# Fitting an antibody Fv to an acidic face of SepF

This site on the cell division protein SepF, taken from environmental samples, posed a mixed chemical problem. Aspartates surrounded a hydrophobic patch between a strand and a helix, with arginines close by. A binder had to cover the patch, pair with exposed backbone and accommodate both kinds of charge.

Target sequence: MIVHRAVLDDITGIPDILDWLSDGDIVILEMSRLLTAETELKMAVDKIQSFVEADMAGEVIRLGQSRLLLLPSTFDISEGESFAY

Starting Fv: VH: QVQLVQSGAEVKKPGASVKVSCRASGYTSSIDSISWVRQAPGQGLEWMGWIRLRRGTADYSQKLQGRVTMTTDTSTNTVYMELRTLQSDDTAVYYCARHHGPGIKLEGEEDPYVWGQGTTVTVSS VL: DVVMTQSPLSLPVTLGQPASISCRSSQSLLLSNGESLLNWFQQGPGQSPRRLIYKASNRASGVPDRFSGSGSGTDFTLKISRVEAEDVGVYYCMQDFQIPYTFGGGTKVEIK

All structures and binding effects here were computed, and none was measured. H: and L: mark the binder's heavy and light chains, each numbered sequentially, and unprefixed residues belong to the target. Each variant was built on the baseline, the best design up to that point.

## 1. H:G103S and L:E35Q

H:G103 in CDR-H3 made backbone hydrogen bonds to D9 and D10, while L:E35 in CDR-L1 formed a salt bridge with R33. With both mutations, predicted affinity fell sharply. The complex could not be modelled reliably, so crowding at the glycine and loss of the charge pair were only possible explanations.

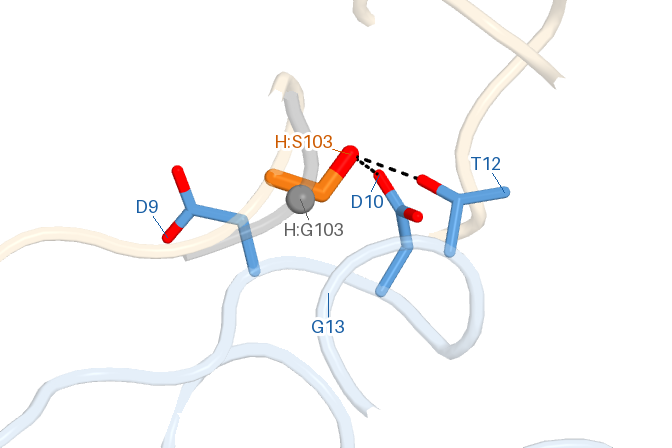
H:G103S is shown near D9, D10, T12 and G13, with the old side chain gray, the new one orange and target residues blue. Dashes in these pictures mark polar contacts in a single prediction; a bond that most other predictions lack is treated as absent in the text.

## 2. H:I31L, H:R52G and L:K55P

H:I31 in CDR-H1 lay against D16 and W20, H:R52 in CDR-H2 paired with D16, and L:K55 in CDR-L2 sat near the like-charged R33. The net prediction was essentially unchanged binding. Leucine kept the isoleucine's contacts, while glycine and proline made no lasting ones. The H:R55–D23 and H:K105–D9 salt bridges also disappeared. Relief of repulsion near R33 may have offset the losses.

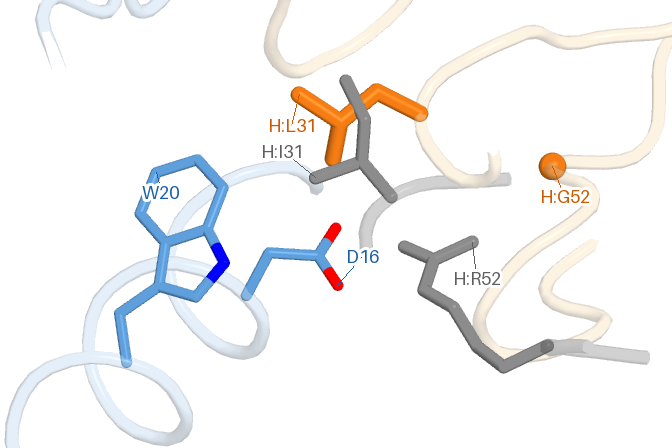
H:I31L and H:R52G are shown with D16 and W20.

## 3. H:G101S and H:K105R

In CDR-H3, H:G101 had no consistent partner, whereas H:K105 bonded to the V7 backbone and paired with D9. Predicted affinity increased, and this variant became the baseline. Serine grazed D16, and arginine kept the lysine's interactions while also packing against V7 and D9. Its broad guanidinium group plausibly covered the strand better, although the two mutations were not separated. H:R55 lost its bridge to D23.

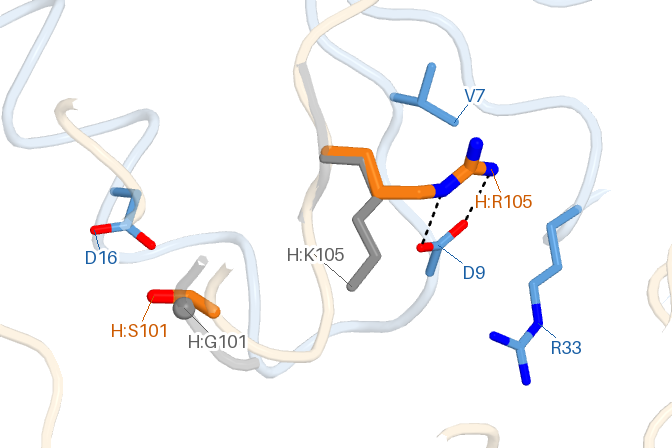
H:K105R and H:G101S are shown with V7, D9, D16 and R33.

## 4. H:R54K and H:E109V

H:R54 in CDR-H2 rested on D19 and paired with D23, while H:E109 in CDR-H3 made no regular contact. The modelled variant bound about as well as the baseline and was not kept. Lysine retained the D23 bridge without the D19 packing, and valine found no partner. Neither that packing nor the glutamate appeared essential.

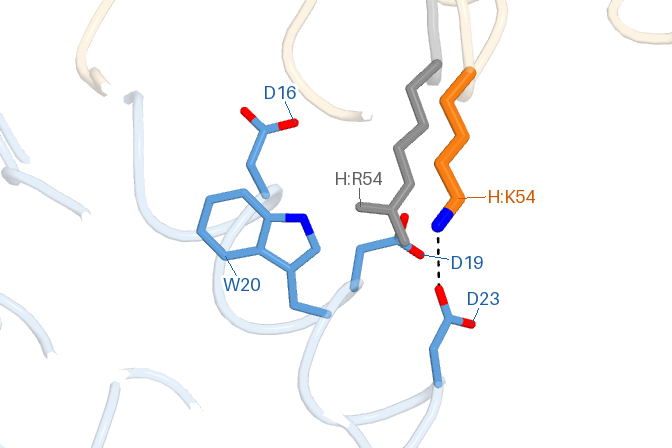
H:R54K is shown with D16, D19, W20 and D23.

## 5. H:R54L and H:P102S

This variant removed the charge that H:R54 offered D23 and replaced H:P102, which brushed T12 and G13 from CDR-H3. Per the model, affinity probably did not change, and the baseline stayed. Leucine only skimmed W20 and D23, while serine hydrogen-bonded to T12 and, through its backbone, to G13. Either these bonds compensated or the salt bridge was worth little.

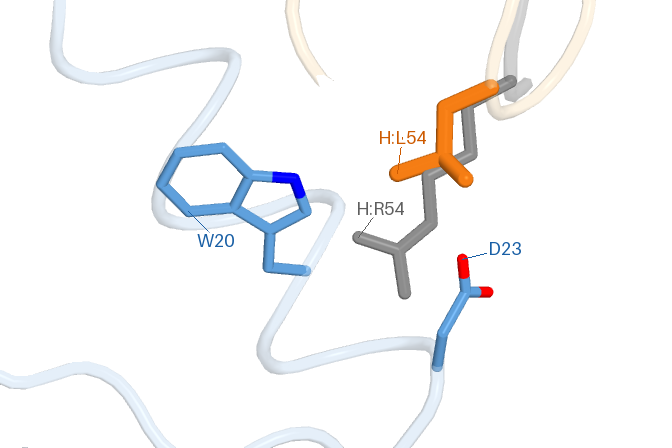
H:R54L is shown with W20 and D23, with the old binder superposed on the new pose.

## 6. H:I31M and H:G103S

H:I31 lay against W20, and H:G103 held the backbone of D9 and D10. This variant was expected to bind less avidly than the baseline and was dropped. Methionine reached D16 as well as W20. Serine kept the backbone bonds and added contacts with T12 and G13, and H:R54 gained bridges to D16 and D19. These gains did not explain the decline, though a side chain at H:103 may have strained the loop.

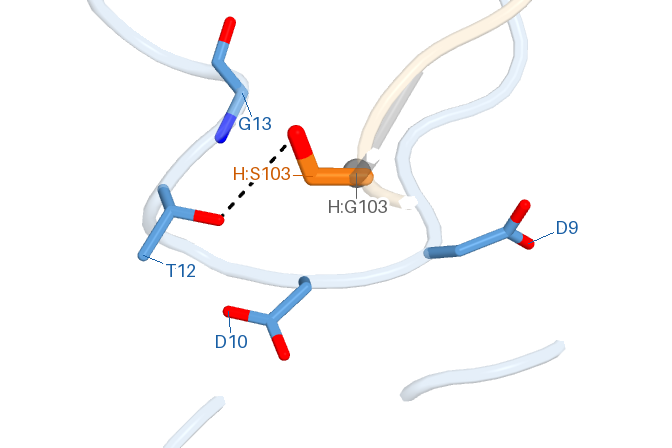
H:G103S is shown with D9, D10, T12 and G13.

## 7. L:S32V and L:F97N

L:S32 in CDR-L1 just reached T36, and L:F97 in CDR-L3 had no stable contact. With these mutations, computed affinity held steady, leaving the baseline in place. Valine likewise grazed T36 and asparagine stayed unengaged, as suited peripheral positions. A salt bridge between H:E107 and R67 vanished without evident cost.

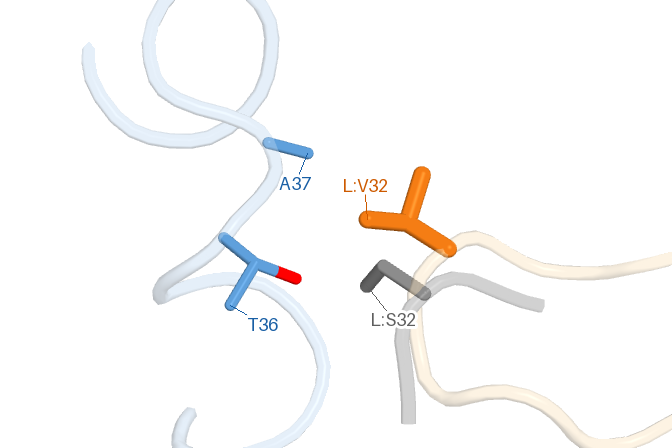
L:S32V is shown with T36 and A37, with the old binder superposed on the new pose.

## 8. H:R52F, H:P102S and L:S32L

All three original residues made only glancing contacts: H:R52 with D16, H:P102 with T12 and G13, and L:S32 with T36. The verdict was poorer predicted binding, and the variant was discarded. Phenylalanine packed against D16, serine hydrogen-bonded to T12, leucine reached M43, and the L:N33 backbone bonded to E40. Covering an aspartate with a nonpolar ring may have cost hydration, but the leucine could also have been responsible.

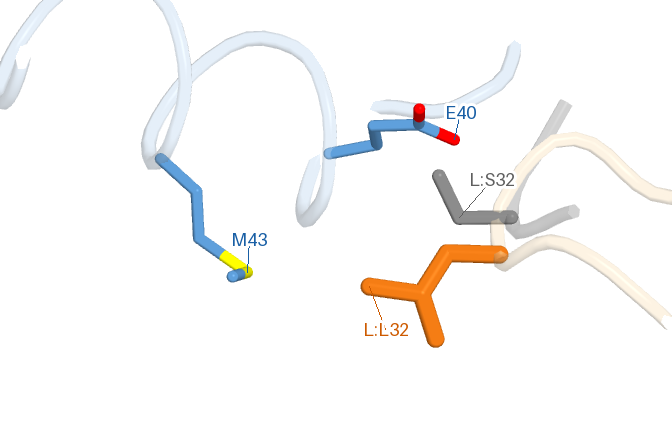
L:S32L is shown with E40 and M43.

## 9. H:E107V, L:L31K and L:S32A

H:E107 in CDR-H3 bonded to the R5 backbone, lay against R5 and V7, and formed salt bridges with R5 and R67, but sat near the like-charged E30. L:L31 in CDR-L1 had no regular partner, and L:S32 grazed T36. Predicted affinity increased greatly, making this the baseline.

Valine kept the backbone bond and R5 packing, shedding both the bridges and the repulsion. Lysine lay against D10 and paired with it, while alanine brushed A37 and E40. A more positive binder plausibly suited this acidic face, and valine favors strand geometry, but no single mutation could be credited.

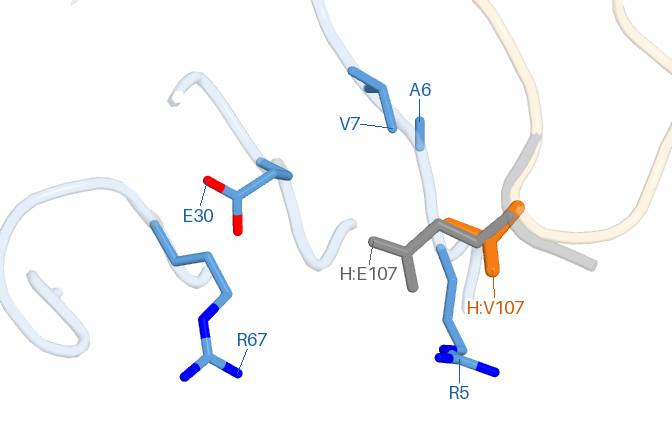
H:E107V is shown with R5, A6, V7, E30 and R67.

## 10. H:G103K and H:V107Y

Both positions made backbone bonds, H:G103 to D9 and D10, and H:V107 to R5, against which it also packed. The variant was predicted to be a far weaker binder than the baseline and was rejected. No dependable binding geometry emerged. Bulk at either position could have disrupted the backbone pairing, even with a charge that complemented the aspartates.

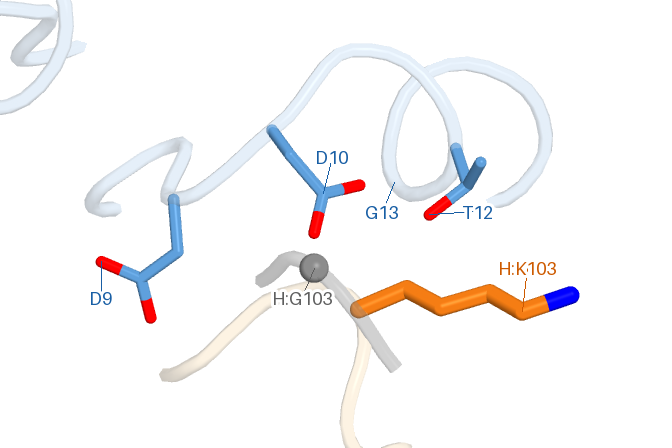
H:G103K is shown with D9, D10, T12 and G13.

## 11. H:R105K and L:A32S

H:R105 bonded to the V7 backbone, covered V7 and D9, and paired with D9, despite the nearby R33. L:A32 skimmed A37 and E40. Per the model, these reversions probably lowered affinity, so the baseline stood. Lysine kept the backbone bond and the unfavorable proximity to R33 but lost the packing and salt bridge. Serine remained marginal. Together with variant 3, this suggested a preference for arginine at H:105.

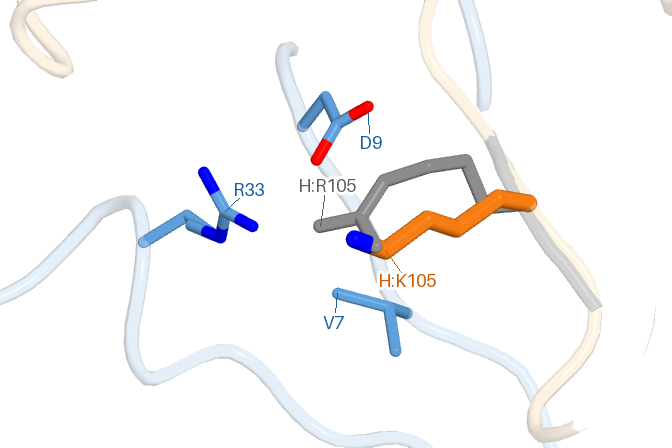
H:R105K is shown with V7, D9 and R33.

## 12. H:R52W and H:R55Y

In CDR-H2, H:R52 lightly contacted P15, D16 and D19, while H:R55 lay against D19 and paired with it. The variant was expected to bind less tightly and was set aside. Tryptophan covered P15 and D16. Tyrosine hydrogen-bonded to their backbone and packed against P15 and D19. Aromatic contact was apparently a poor exchange for positive charge along this acidic helix.

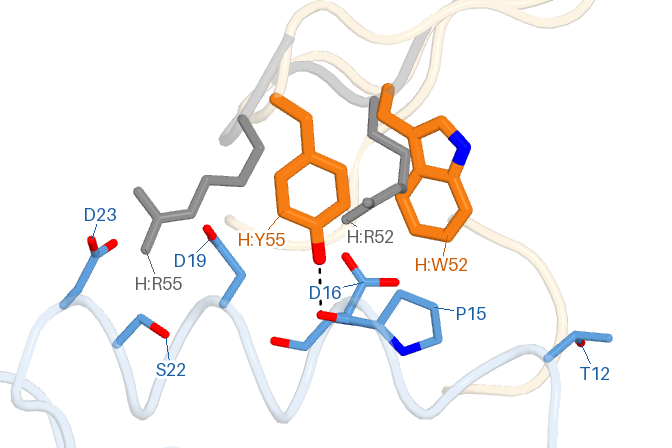
H:R55Y and H:R52W are shown with T12, P15, D16, D19, S22 and D23.

## 13. H:L106I and L:E35D

H:L106 in CDR-H3 rested on W20. L:E35 lay against R33 and paired with it, but sat near the like-charged D9. With these mutations, predicted affinity rose, and the variant became the baseline. Isoleucine kept the W20 contact, and the shorter aspartate held R33 without crowding D9. Elsewhere, H:I104 reached L8, H:R52 settled against P15, and the L:N33 backbone bonded to R33. Reduced repulsion and better seating of CDR-H3 could both have contributed.

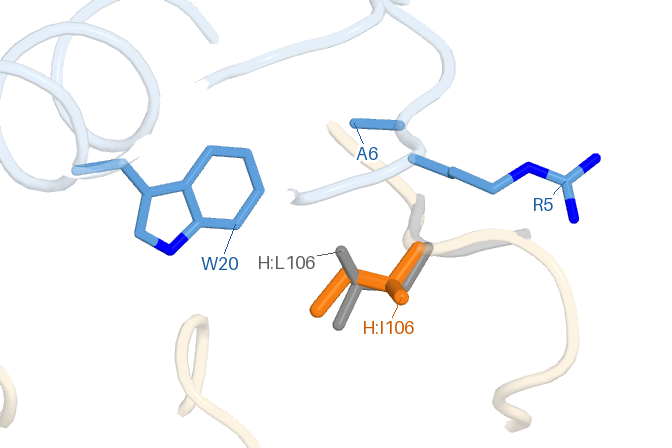
H:L106I is shown with R5, A6 and W20.

## 14. H:R52H and H:G103N

H:R52 lay against P15 and bridged D16 and D19, while H:G103 bonded to the D9 and D10 backbone. The result was much poorer predicted binding, and the baseline was retained. Histidine offered only a hydrogen bond to D16. Asparagine preserved the backbone bonds and added contacts with D10 and T12, but H:R105 lost its D9 packing, and H:R54 traded its D25 bridge for contacts with D19 and S22. Lost charge pairing and a distorted loop were both plausible causes.

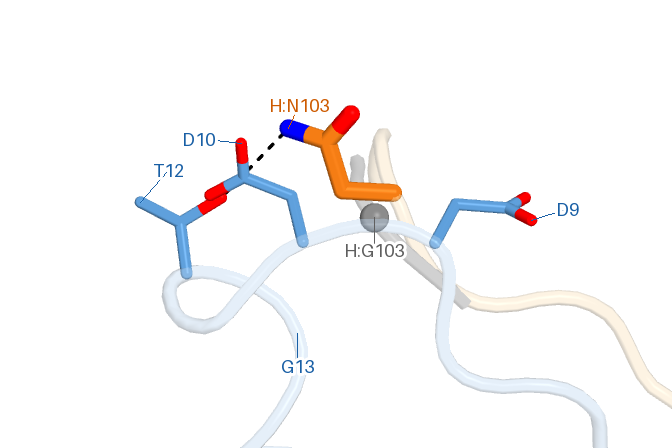
H:G103N is shown with D9, D10, T12 and G13.

## 15. H:I104L, L:N33Y and L:K55R

H:I104 in CDR-H3 nestled among A6, L8, G13, D16 and I17. L:N33 in CDR-L1 hydrogen-bonded to D9 and R33, and L:K55 paired with D9. Computed affinity decreased, and the variant was not kept. Leucine exchanged D16 for W20, tyrosine lay against D9 and R33 without the hydrogen bonds, and arginine found no lasting partner. H:R52 and H:R54 also lost bridges to D19 and D25, respectively. The polar losses may have outweighed the new packing.

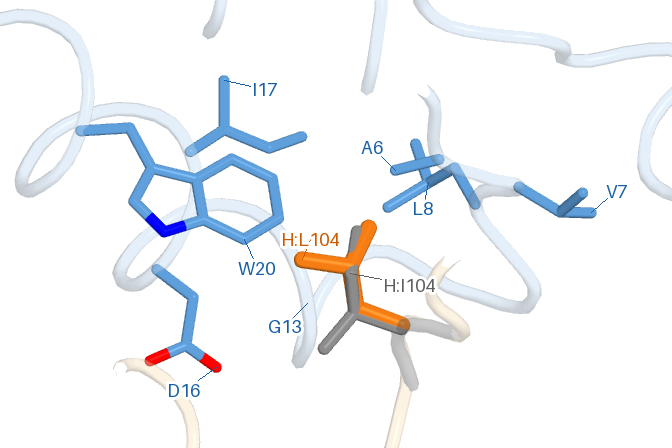
H:I104L is shown with A6, V7, L8, G13, D16, I17 and W20.

## The final design and what SepF favored

Variant 13 was the best overall, with a confidently modelled interface and far stronger predicted binding than the start. It carried H:G101S, H:K105R, H:L106I, H:E107V, L:L31K, L:S32A and L:E35D.

Final Fv: VH: QVQLVQSGAEVKKPGASVKVSCRASGYTSSIDSISWVRQAPGQGLEWMGWIRLRRGTADYSQKLQGRVTMTTDTSTNTVYMELRTLQSDDTAVYYCARHHSPGIRIVGEEDPYVWGQGTTVTVSS VL: DVVMTQSPLSLPVTLGQPASISCRSSQSLLKANGDSLLNWFQQGPGQSPRRLIYKASNRASGVPDRFSGSGSGTDFTLKISRVEAEDVGVYYCMQDFQIPYTFGGGTKVEIK

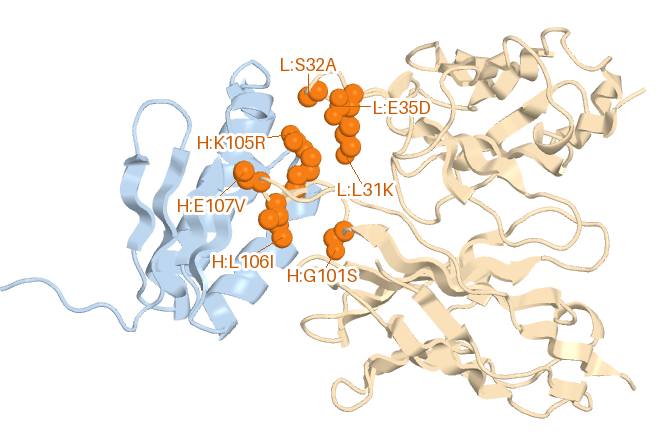
The final complex is shown with the target pale blue, the binder pale orange and side chains that differ from the start as orange spheres.

The predictions favored an interface built on CDR-H3, with the backbones of H:G103, H:R105 and H:V107 bonded along the target from R5 to D10. Arginine suited H:105 beside D9, and a compact, uncharged valine suited H:107. Isoleucine at H:104 filled the patch between strand and helix, while aliphatic side chains at H:31 and H:106 covered W20.

Around this core, the favored design placed positive side chains at H:52, H:54 and H:55 along the helix's aspartates, though H:54 tolerated change. It also had lysines at L:31 and L:55 near D10 and D9, a hydrogen-bonding L:N33, and a short acid at L:35 for R33.

The predictions argued against any side chain at H:103, rings in place of the arginines at H:52 and H:55, and acids facing D9 or E30. Because mutations always came in groups, each preference remained an inference.